# Mutating a minibinder against a Ruminobacter helix-turn-helix protein

The target, a helix-turn-helix protein from Ruminobacter, or possibly one domain of it: MNNSAIGKSWDEVRAELFTPQELKEMESRVKLMHAIADARKKKGLSQRELEKISGVSQPVIARMEKGDINAKIDTIMKIIIALGGELSVTF

The starting binder, 87 residues long: MTALELLQAVVEYSLDPERADALLDAAMDEIDRKRNTAETDLGYSLYYKILSDNQELNNLISKGGMSWETAANFLIGEVRAAEAALA

Computed backbone of the complex, before any changes:
């Protein structure tokens, strides 16, 4: 990220606004939502088609993919299962 | 329209949330196309970062923590930097 009209890049500003732990959480959420959006697109599914399969409303799916919402784990799991995926955790 | 033109329009219509949101979405569609057609790993990474930063900025907008204008200006800077790096 480079300089903006306000004289600071987004990288600089977010480091001032958030703790390292918060930044890590944000990065993880972004990676997950990207993976979900990519999986949906690779299957050729619209958000409305994913709604029918998952039971999660299209507006919620749209907001998740845009980063507008902090979704409940139950909502995320419905979408992952509908896409034929699974969620795993590494430590 | 180019991603830069769309982002500049977000700034212009920043007090109209519905239009600003639609223009920002359109700008990110153009960035996503550039990412998917990138010829180099650097190009892919730069556009991926812009998309990722947009998700962070949208989250802040939805919580009232950032204006459409400020978010669009950050993204304009990133797009310009990416275009310069890839020229």
């Amino acid at each position: 990220m480079n300089n903006s009209a306000i004289g600071k890049s987004w990288d600089e500003v977010r480091a001032e606004l958030f703790t390292p732990q918060e930044l890590k959480e944000m990065e993880s959420r972004v990676k997950l939502m990207h993976a979900i959006a990519d999986a949906r697109k690779k299957k050729g599914l619209s958000q409305r088609e994913l709604e029918k399969i998952s039971g999660v409303s299209q507006p919620v799916i749209a907001r998740m993919e845009k980063g507008d919402i902090n979704a409940k784990i139950d909502t995320i799991m419905k979408i992952i299962i509908a896409l034929g995926g699974e969620l795993s955790v590494t430590f | 329209m180019t991603a830069l033109e769309l982002l500049q329009a977000v700034v212009e219509y920043s007090l109209d949330p519905e239009r600003a949101d639609a223009l920002l979405d359109a700008a990110m569609d153009e960035i996503d196309r550039k990412r998917n057609t990138a010829e180099t790993d650097l190009g892919y990474s730069l556009y991926y970062k812009i998309l990722s930063d947009n998700q962070e900025l949208n989250n802040l907008i939805s919580k009232g923590g950032m204006s459409w204008e400020t978010a669009a200006n950050f993204l304009i800077g990133e797009v310009r930097a990416a275009e310069a790096a890839l020229a």

The site on the target includes an aromatic patch at Trp10 and Phe18 with Arg14 nearby, a helical face bearing Val30 and His34, and a loop following Lys66. The binder lays its helix 3 across all three. Helix 2 adds salt bridges to the target's Asp38, Lys41 and Lys66, while helix 4 meets the target's N-terminal region.

Every structure and effect described here is computed, and none has been checked by experiment. Each trial is compared with the reference, the best design so far, which at first is the starting binder.

## Around the target's Lys66 and the binder's helix 2

In the first trial, Asn58Thr, the binder is predicted to bind more weakly. Its Asn58, on helix 3, only grazes the target's Lys66, Gly67 and Asp68, and threonine keeps just the faint contact with Lys66. Threonine branches close to the backbone, which tends to suit helices poorly and may contribute to the loss.

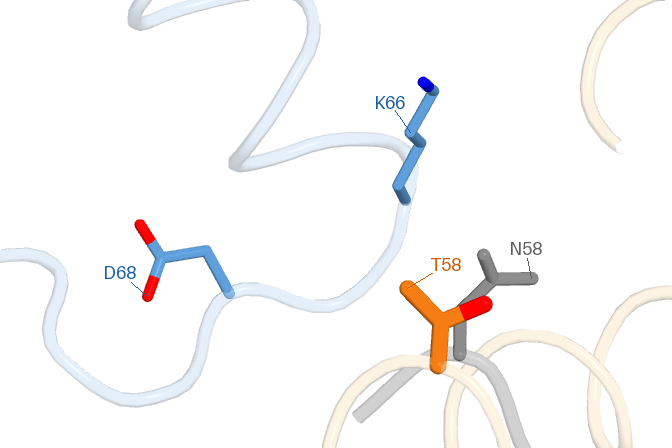
Asn58Thr, with the old side chain in gray, the new one in orange and the target's Lys66 and Asp68 in blue. Throughout, dashed lines are the polar contacts of just the one model drawn; the description keeps to bonds found in a majority of the models.

With Leu24Met, predicted binding is far weaker. The binder's Leu24, on helix 2, has no stable contact with the target, yet the variant cannot be placed reliably on the site. The contacts do not explain this, though leucine may help hold the binder's own helices together.

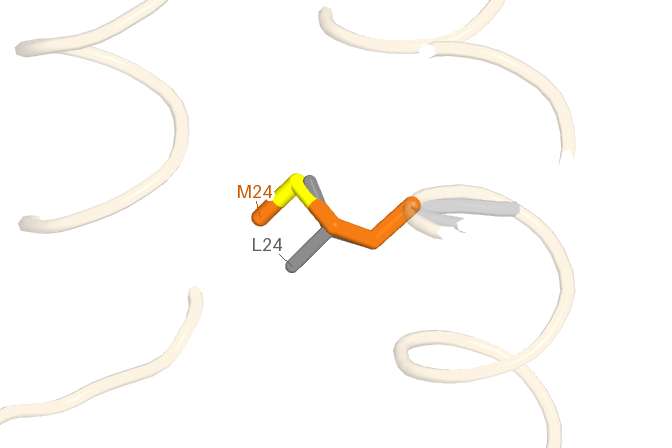
Leu24Met, overlaid on the reference pose, with no target residue near enough to draw.

## The surface around the target's Trp10

The pair Leu60Phe + Asn73Tyr is predicted to bind more weakly. In the reference, the binder's Leu60 rests against the target's Trp10 and Phe18, and its Asn73, on helix 4, against the target's Ala5. With both rings added, the binding arrangement becomes uncertain. Crowding is plausible, but neither mutation can be singled out.

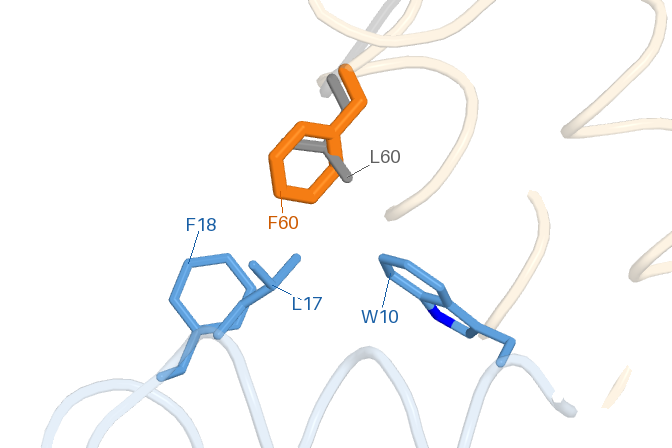
Leu60Phe beside the target's Trp10, Leu17 and Phe18.

Glu56Leu weakens predicted binding sharply. The binder's Glu56, on helix 3, hydrogen-bonds to the target's Trp10, forms a salt bridge with Arg14, and lies against both of them and Met26. Leucine offers hydrocarbon surface but can make neither polar interaction, and the variant has no dependable pose. The carboxylate therefore seems to help anchor the helix.

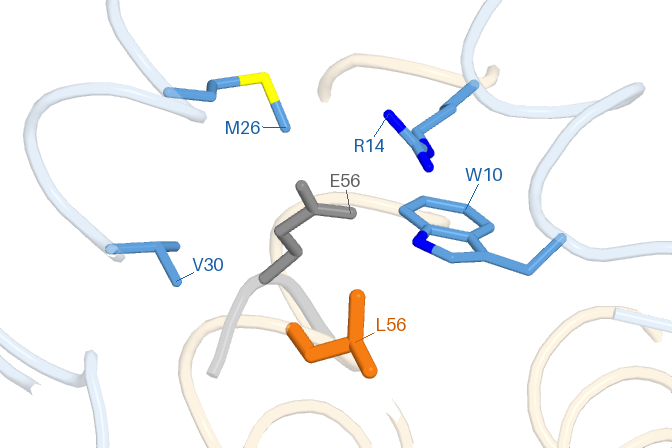
Glu56Leu, overlaid on the reference pose, among the target's Trp10, Arg14, Met26 and Val30.

The Glu78Phe variant is predicted to bind far more weakly. The binder's Glu78, on helix 4, only brushes the target's Asn2 and Trp10. With phenylalanine there, the complex is poorly defined, suggesting that a large nonpolar ring is hard to accommodate at this edge.

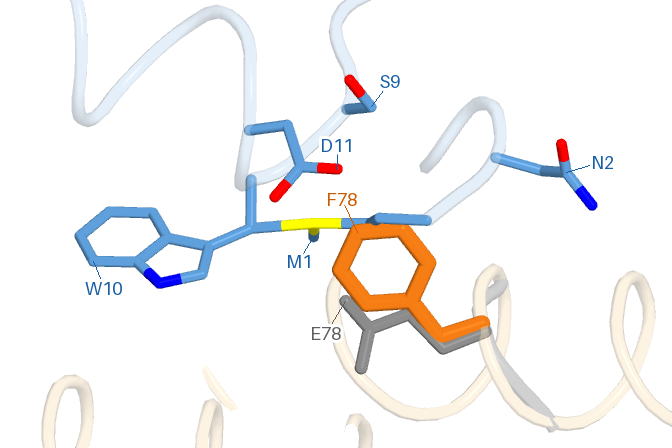
Glu78Phe, overlaid on the reference pose, near the target's Asn2, Ser9, Trp10 and Asp11.

At the same position, Glu78Asp is predicted to bind more tightly and becomes the reference. Aspartate keeps the negative charge on a shorter side chain and makes no lasting target contact. Elsewhere, the binder's Lys49 no longer sits close to the target's like-charged Arg14. Relief of that repulsion may help, but any such effect is indirect.

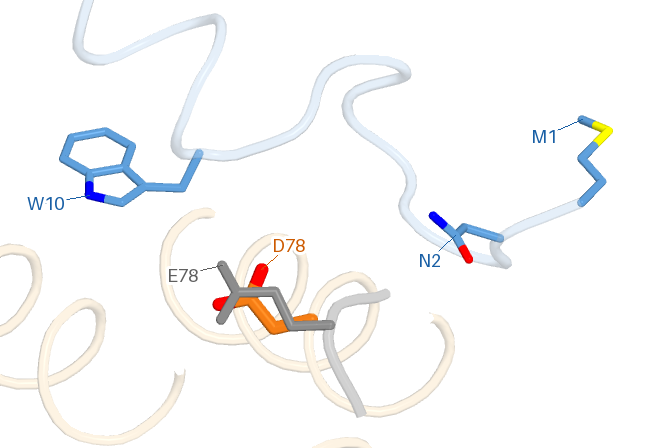
Glu78Asp near the target's Met1, Asn2 and Trp10.

## The middle of the binder's helix 3 and neighbouring helix 4

Gln55Arg tightens predicted binding and is carried forward with Asp78. In the reference, the binder's Gln55 sits against the target's Val30, His34 and Lys66 and hydrogen-bonds to the backbone of Glu65. Arginine keeps all of this and adds a hydrogen bond to His34, while the binder's Ser52 loses its own bond to that histidine. The longer side chain may fit this surface better.

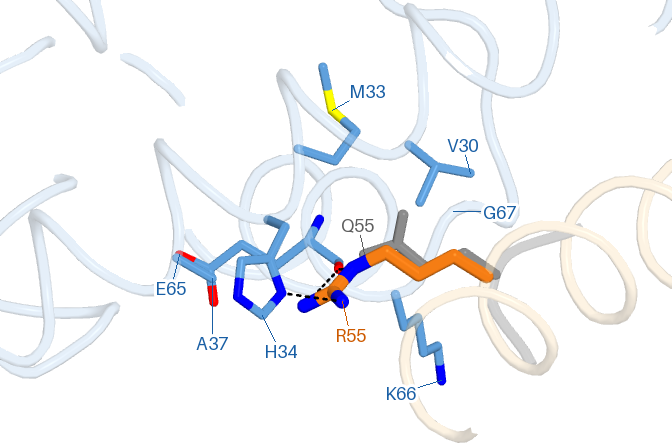
Gln55Arg among the target's Val30, His34, Glu65 and Lys66.

With Leu57Val, the binder is predicted to bind far more weakly. Its Leu57 lies against the ring of the target's Trp10, whereas the valine variant finds no well-defined placement. Valine is also hydrophobic, but it is shorter and less favorable in a helix, so it may both fall short of the ring and unsettle helix 3.

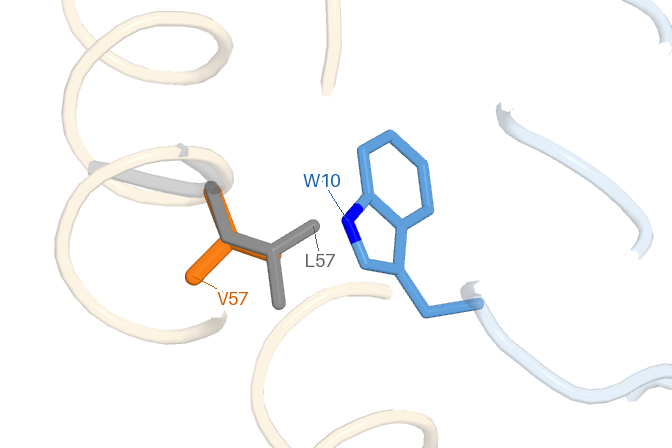
Leu57Val, overlaid on the reference pose, next to the target's Trp10.

Trp68Tyr brings a large drop in predicted binding. Neither side chain, on the binder's helix 4, holds a contact with the target. The changes gather around the target's Arg14, which gains a salt bridge with the binder's Asp53 and contact with its Glu56, but again lies near its Lys49. These mixed changes do not explain the drop. The tryptophan may instead matter to the binder's fold.

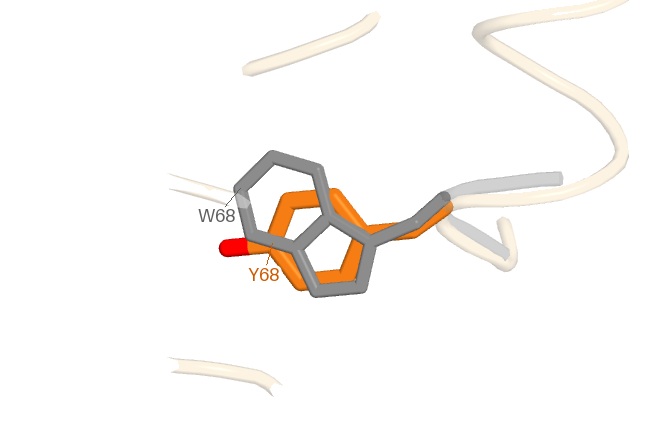
Trp68Tyr, with no target residue close enough to be shown.

Together, Tyr48Trp + Glu56Pro are predicted to bind far more weakly. In the reference, the binder's Tyr48 leans on the target's His34, and its Glu56 engages the target's Trp10, Arg14 and Met26. The variant's position is too uncertain to give contacts. Proline removes the carboxylate and tends to break helices, making it a likely cause, although the tryptophan's share is unknown.

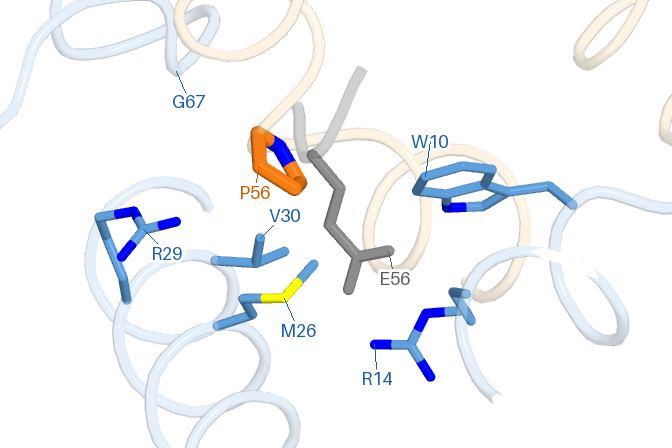
Glu56Pro, overlaid on the reference pose, with target residues including Trp10, Arg14 and Met26.

## The target's Gly67 to Asn70 loop and the His34 face

Asn59Thr is predicted to bind more weakly. The binder's Asn59 hydrogen-bonds to the backbone of the target's Gly67. Threonine keeps such a bond and adds one between the two backbones, so the contacts alone do not account for the result. Its branched shape may be a cost within helix 3.

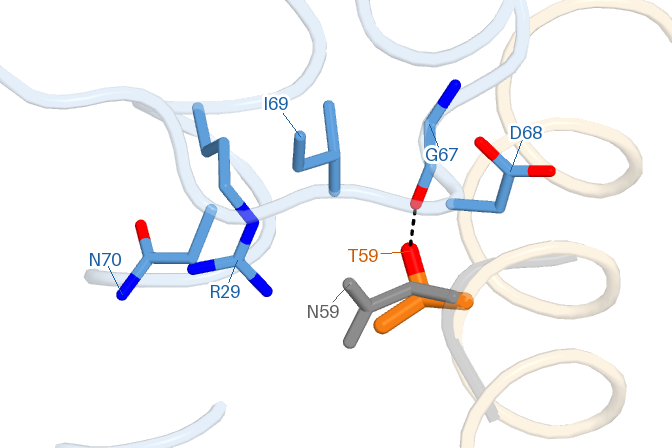
Asn59Thr beside the target's Arg29 and loop residues Gly67 to Asn70.

For Asn58Tyr + Lys63Glu, predicted binding is much weaker. The binder's Tyr58 settles against the target's Lys66, which asparagine only grazed, and its Glu63 loses lysine's faint contact with the target's Asn70. The binder also shifts, and its Ser62 gives up a hydrogen bond to the backbone of the target's Asp68. The ring's bulk or a new negative charge near Asp68 could be responsible, and this trial cannot separate them.

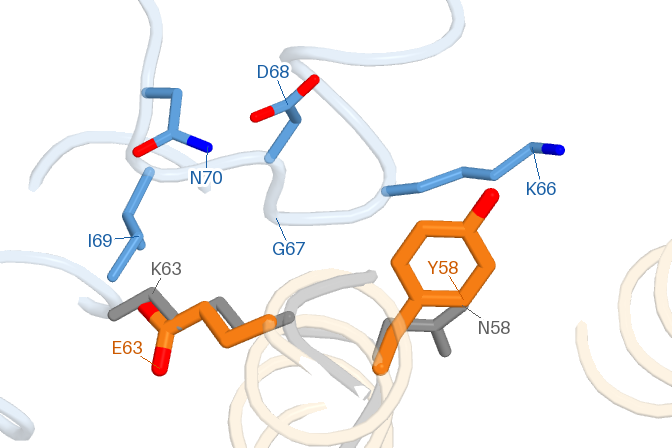
Asn58Tyr + Lys63Glu along the target's residues Lys66 to Asn70.

Arg55Met + Leu60Met gives a design predicted to bind more tightly, and both mutations enter the reference. The binder's Met55 gives up arginine's hydrogen bonds but touches the target's Met33 and Gly67 as well as Val30, His34 and Lys66. Its Met60 stays on the target's Phe18, though here it lacks leucine's contact with Trp10.

Meanwhile, the binder's Ser52 regains its hydrogen bond to the target's His34, and its Glu56 presses against the target's Trp10. A flexible nonpolar chain at position 55 plausibly suits the Val30 and Met33 surface while leaving the histidine free for serine. The gain, however, belongs to the pair.

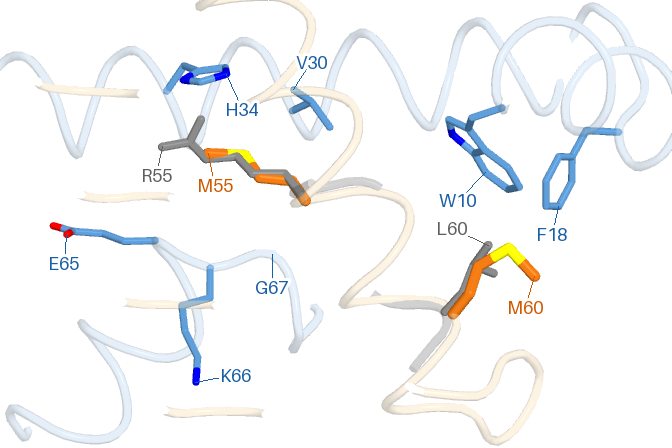
Arg55Met + Leu60Met with target residues including Trp10, Phe18, Val30, His34 and Lys66.

With Lys63Tyr, the binder is predicted to bind more tightly, and this design becomes the reference. Where lysine hardly reaches the target's Asn70, tyrosine lies along Asp68, Ile69 and Asn70 and hydrogen-bonds to Asp68 and Asn70. The binder's Asn59 also gains contact with the target's Asp68 and Ile69, including a hydrogen bond to the Ile69 backbone, while its Ser62 lets go of Asp68. A broad ring with a polar tip appears well matched to this partly polar, partly hydrophobic loop.

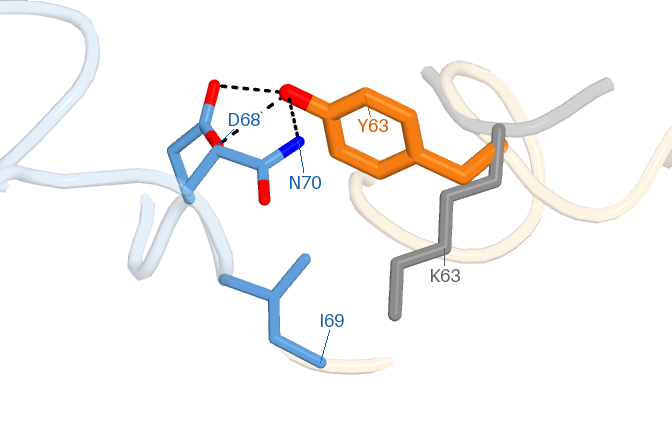
Lys63Tyr beside the target's Asp68, Ile69 and Asn70.

Glu56Leu + Asn59Leu is predicted to bind far more weakly. The binder's Leu56 still touches the target's Trp10 and Met26, but loses the hydrogen bond to Trp10 and the salt bridge with Arg14. Its Leu59 touches the target's Ile69 without asparagine's bonds to the loop backbone, and its Tyr63 no longer rests on the target's Asn70. A new salt bridge from the binder's Asp53 to the target's Arg14 does not make up the difference. Given the earlier result for Glu56Leu alone, the cost of Asn59Leu remains unclear.

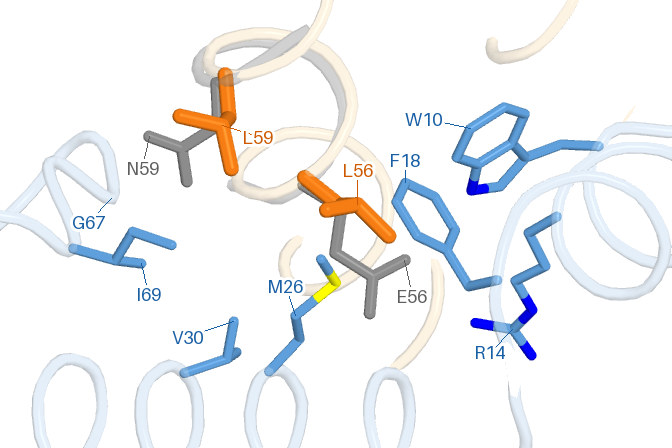
Glu56Leu + Asn59Leu with target residues including Trp10, Arg14, Met26, Gly67 and Ile69.

Leu42Glu + Met55Tyr also weakens predicted binding greatly. Binder position 42 has no persistent target contact with either side chain. The binder's Tyr55 keeps most of methionine's contacts but loses the target's Gly67, and the target's His34 parts from the binder's Leu51 and Ser52. A rigid ring may disturb the fit around the histidine, or the new charge at position 42 may destabilize the binder.

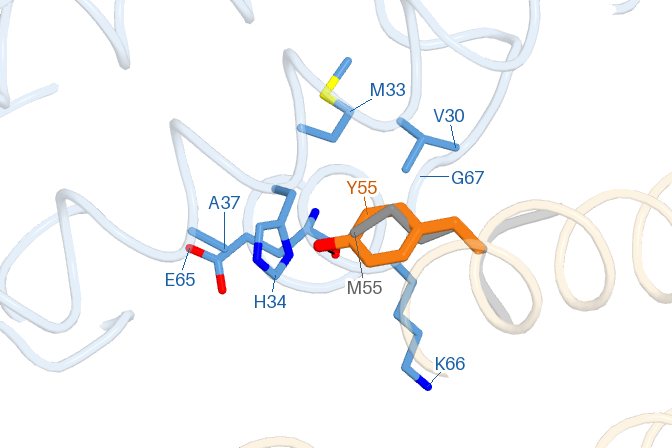
Met55Tyr among the target's Val30, Met33, His34, Lys66 and Gly67.

The Tyr63Leu variant is predicted to bind more weakly. Leucine retains neither tyrosine's hydrogen bonds nor its steady contact with the target's loop. The binder's Asn59 also loses its contact with the target's Asp68 and its bond to the Ile69 backbone, and the binder's Met60 loses a contact with the target's Trp10. Hydrophobicity alone seems insufficient at position 63.

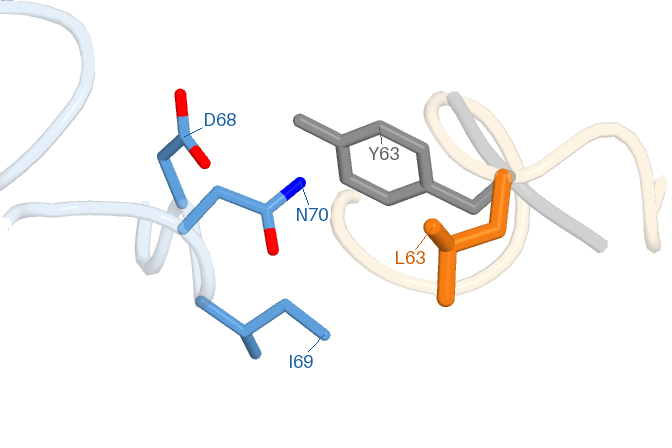
Tyr63Leu next to the target's Asp68, Ile69 and Asn70.

## The whole interface

The best design overall carries Gln55Met + Leu60Met + Lys63Tyr + Glu78Asp and is predicted to bind far more tightly than the starting binder, with a confidently modelled interface.

Its sequence: MTALELLQAVVEYSLDPERADALLDAAMDEIDRKRNTAETDLGYSLYYKILSDNMELNNMISYGGMSWETAANFLIGDVRAAEAALA

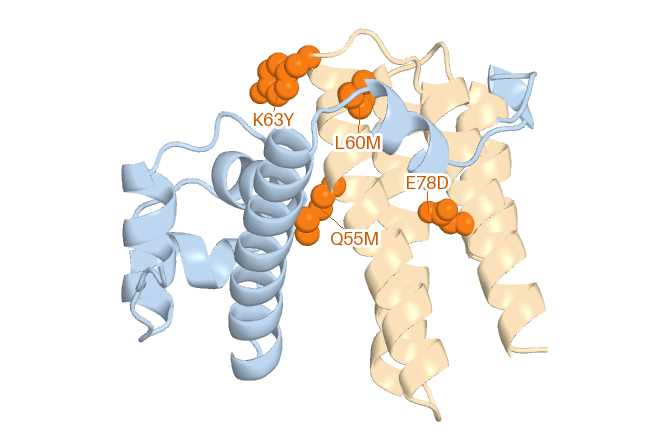
The final complex, with the target in pale blue, the binder in pale orange and side chains that differ from the start as orange spheres.

The predictions favor a binder whose helix 3 combines nonpolar packing with well-placed polar groups. The target's Trp10 is surrounded by the binder's Leu57, Met60, Met66 and Phe74, while a glutamate at binder position 56 ties Trp10 to Arg14. On the target's Val30, Met33 and His34 face, the favored arrangement is a flexible methionine at binder position 55, tested only together with Met60, and a serine at 52 bonded to the histidine. The target's loop is best served by asparagine at binder position 59 and tyrosine at 63. At the edges, the favored design has a short aspartate at 78 and keeps the helix 2 salt bridges, whose residues are never mutated here.

The predictions disfavor removing the binder's carboxylate at 56, placing valine at 57 or threonine at 58 or 59, and putting leucine at 63 or phenylalanine at 78. New aromatic rings at 48, 55, 58, 60 and 73 appear only in pairs predicted to bind more weakly, so the case against each is less certain. They also favor keeping the binder's Leu24 and Trp68, where even conservative mutations are costly despite the lack of steady contact with the target.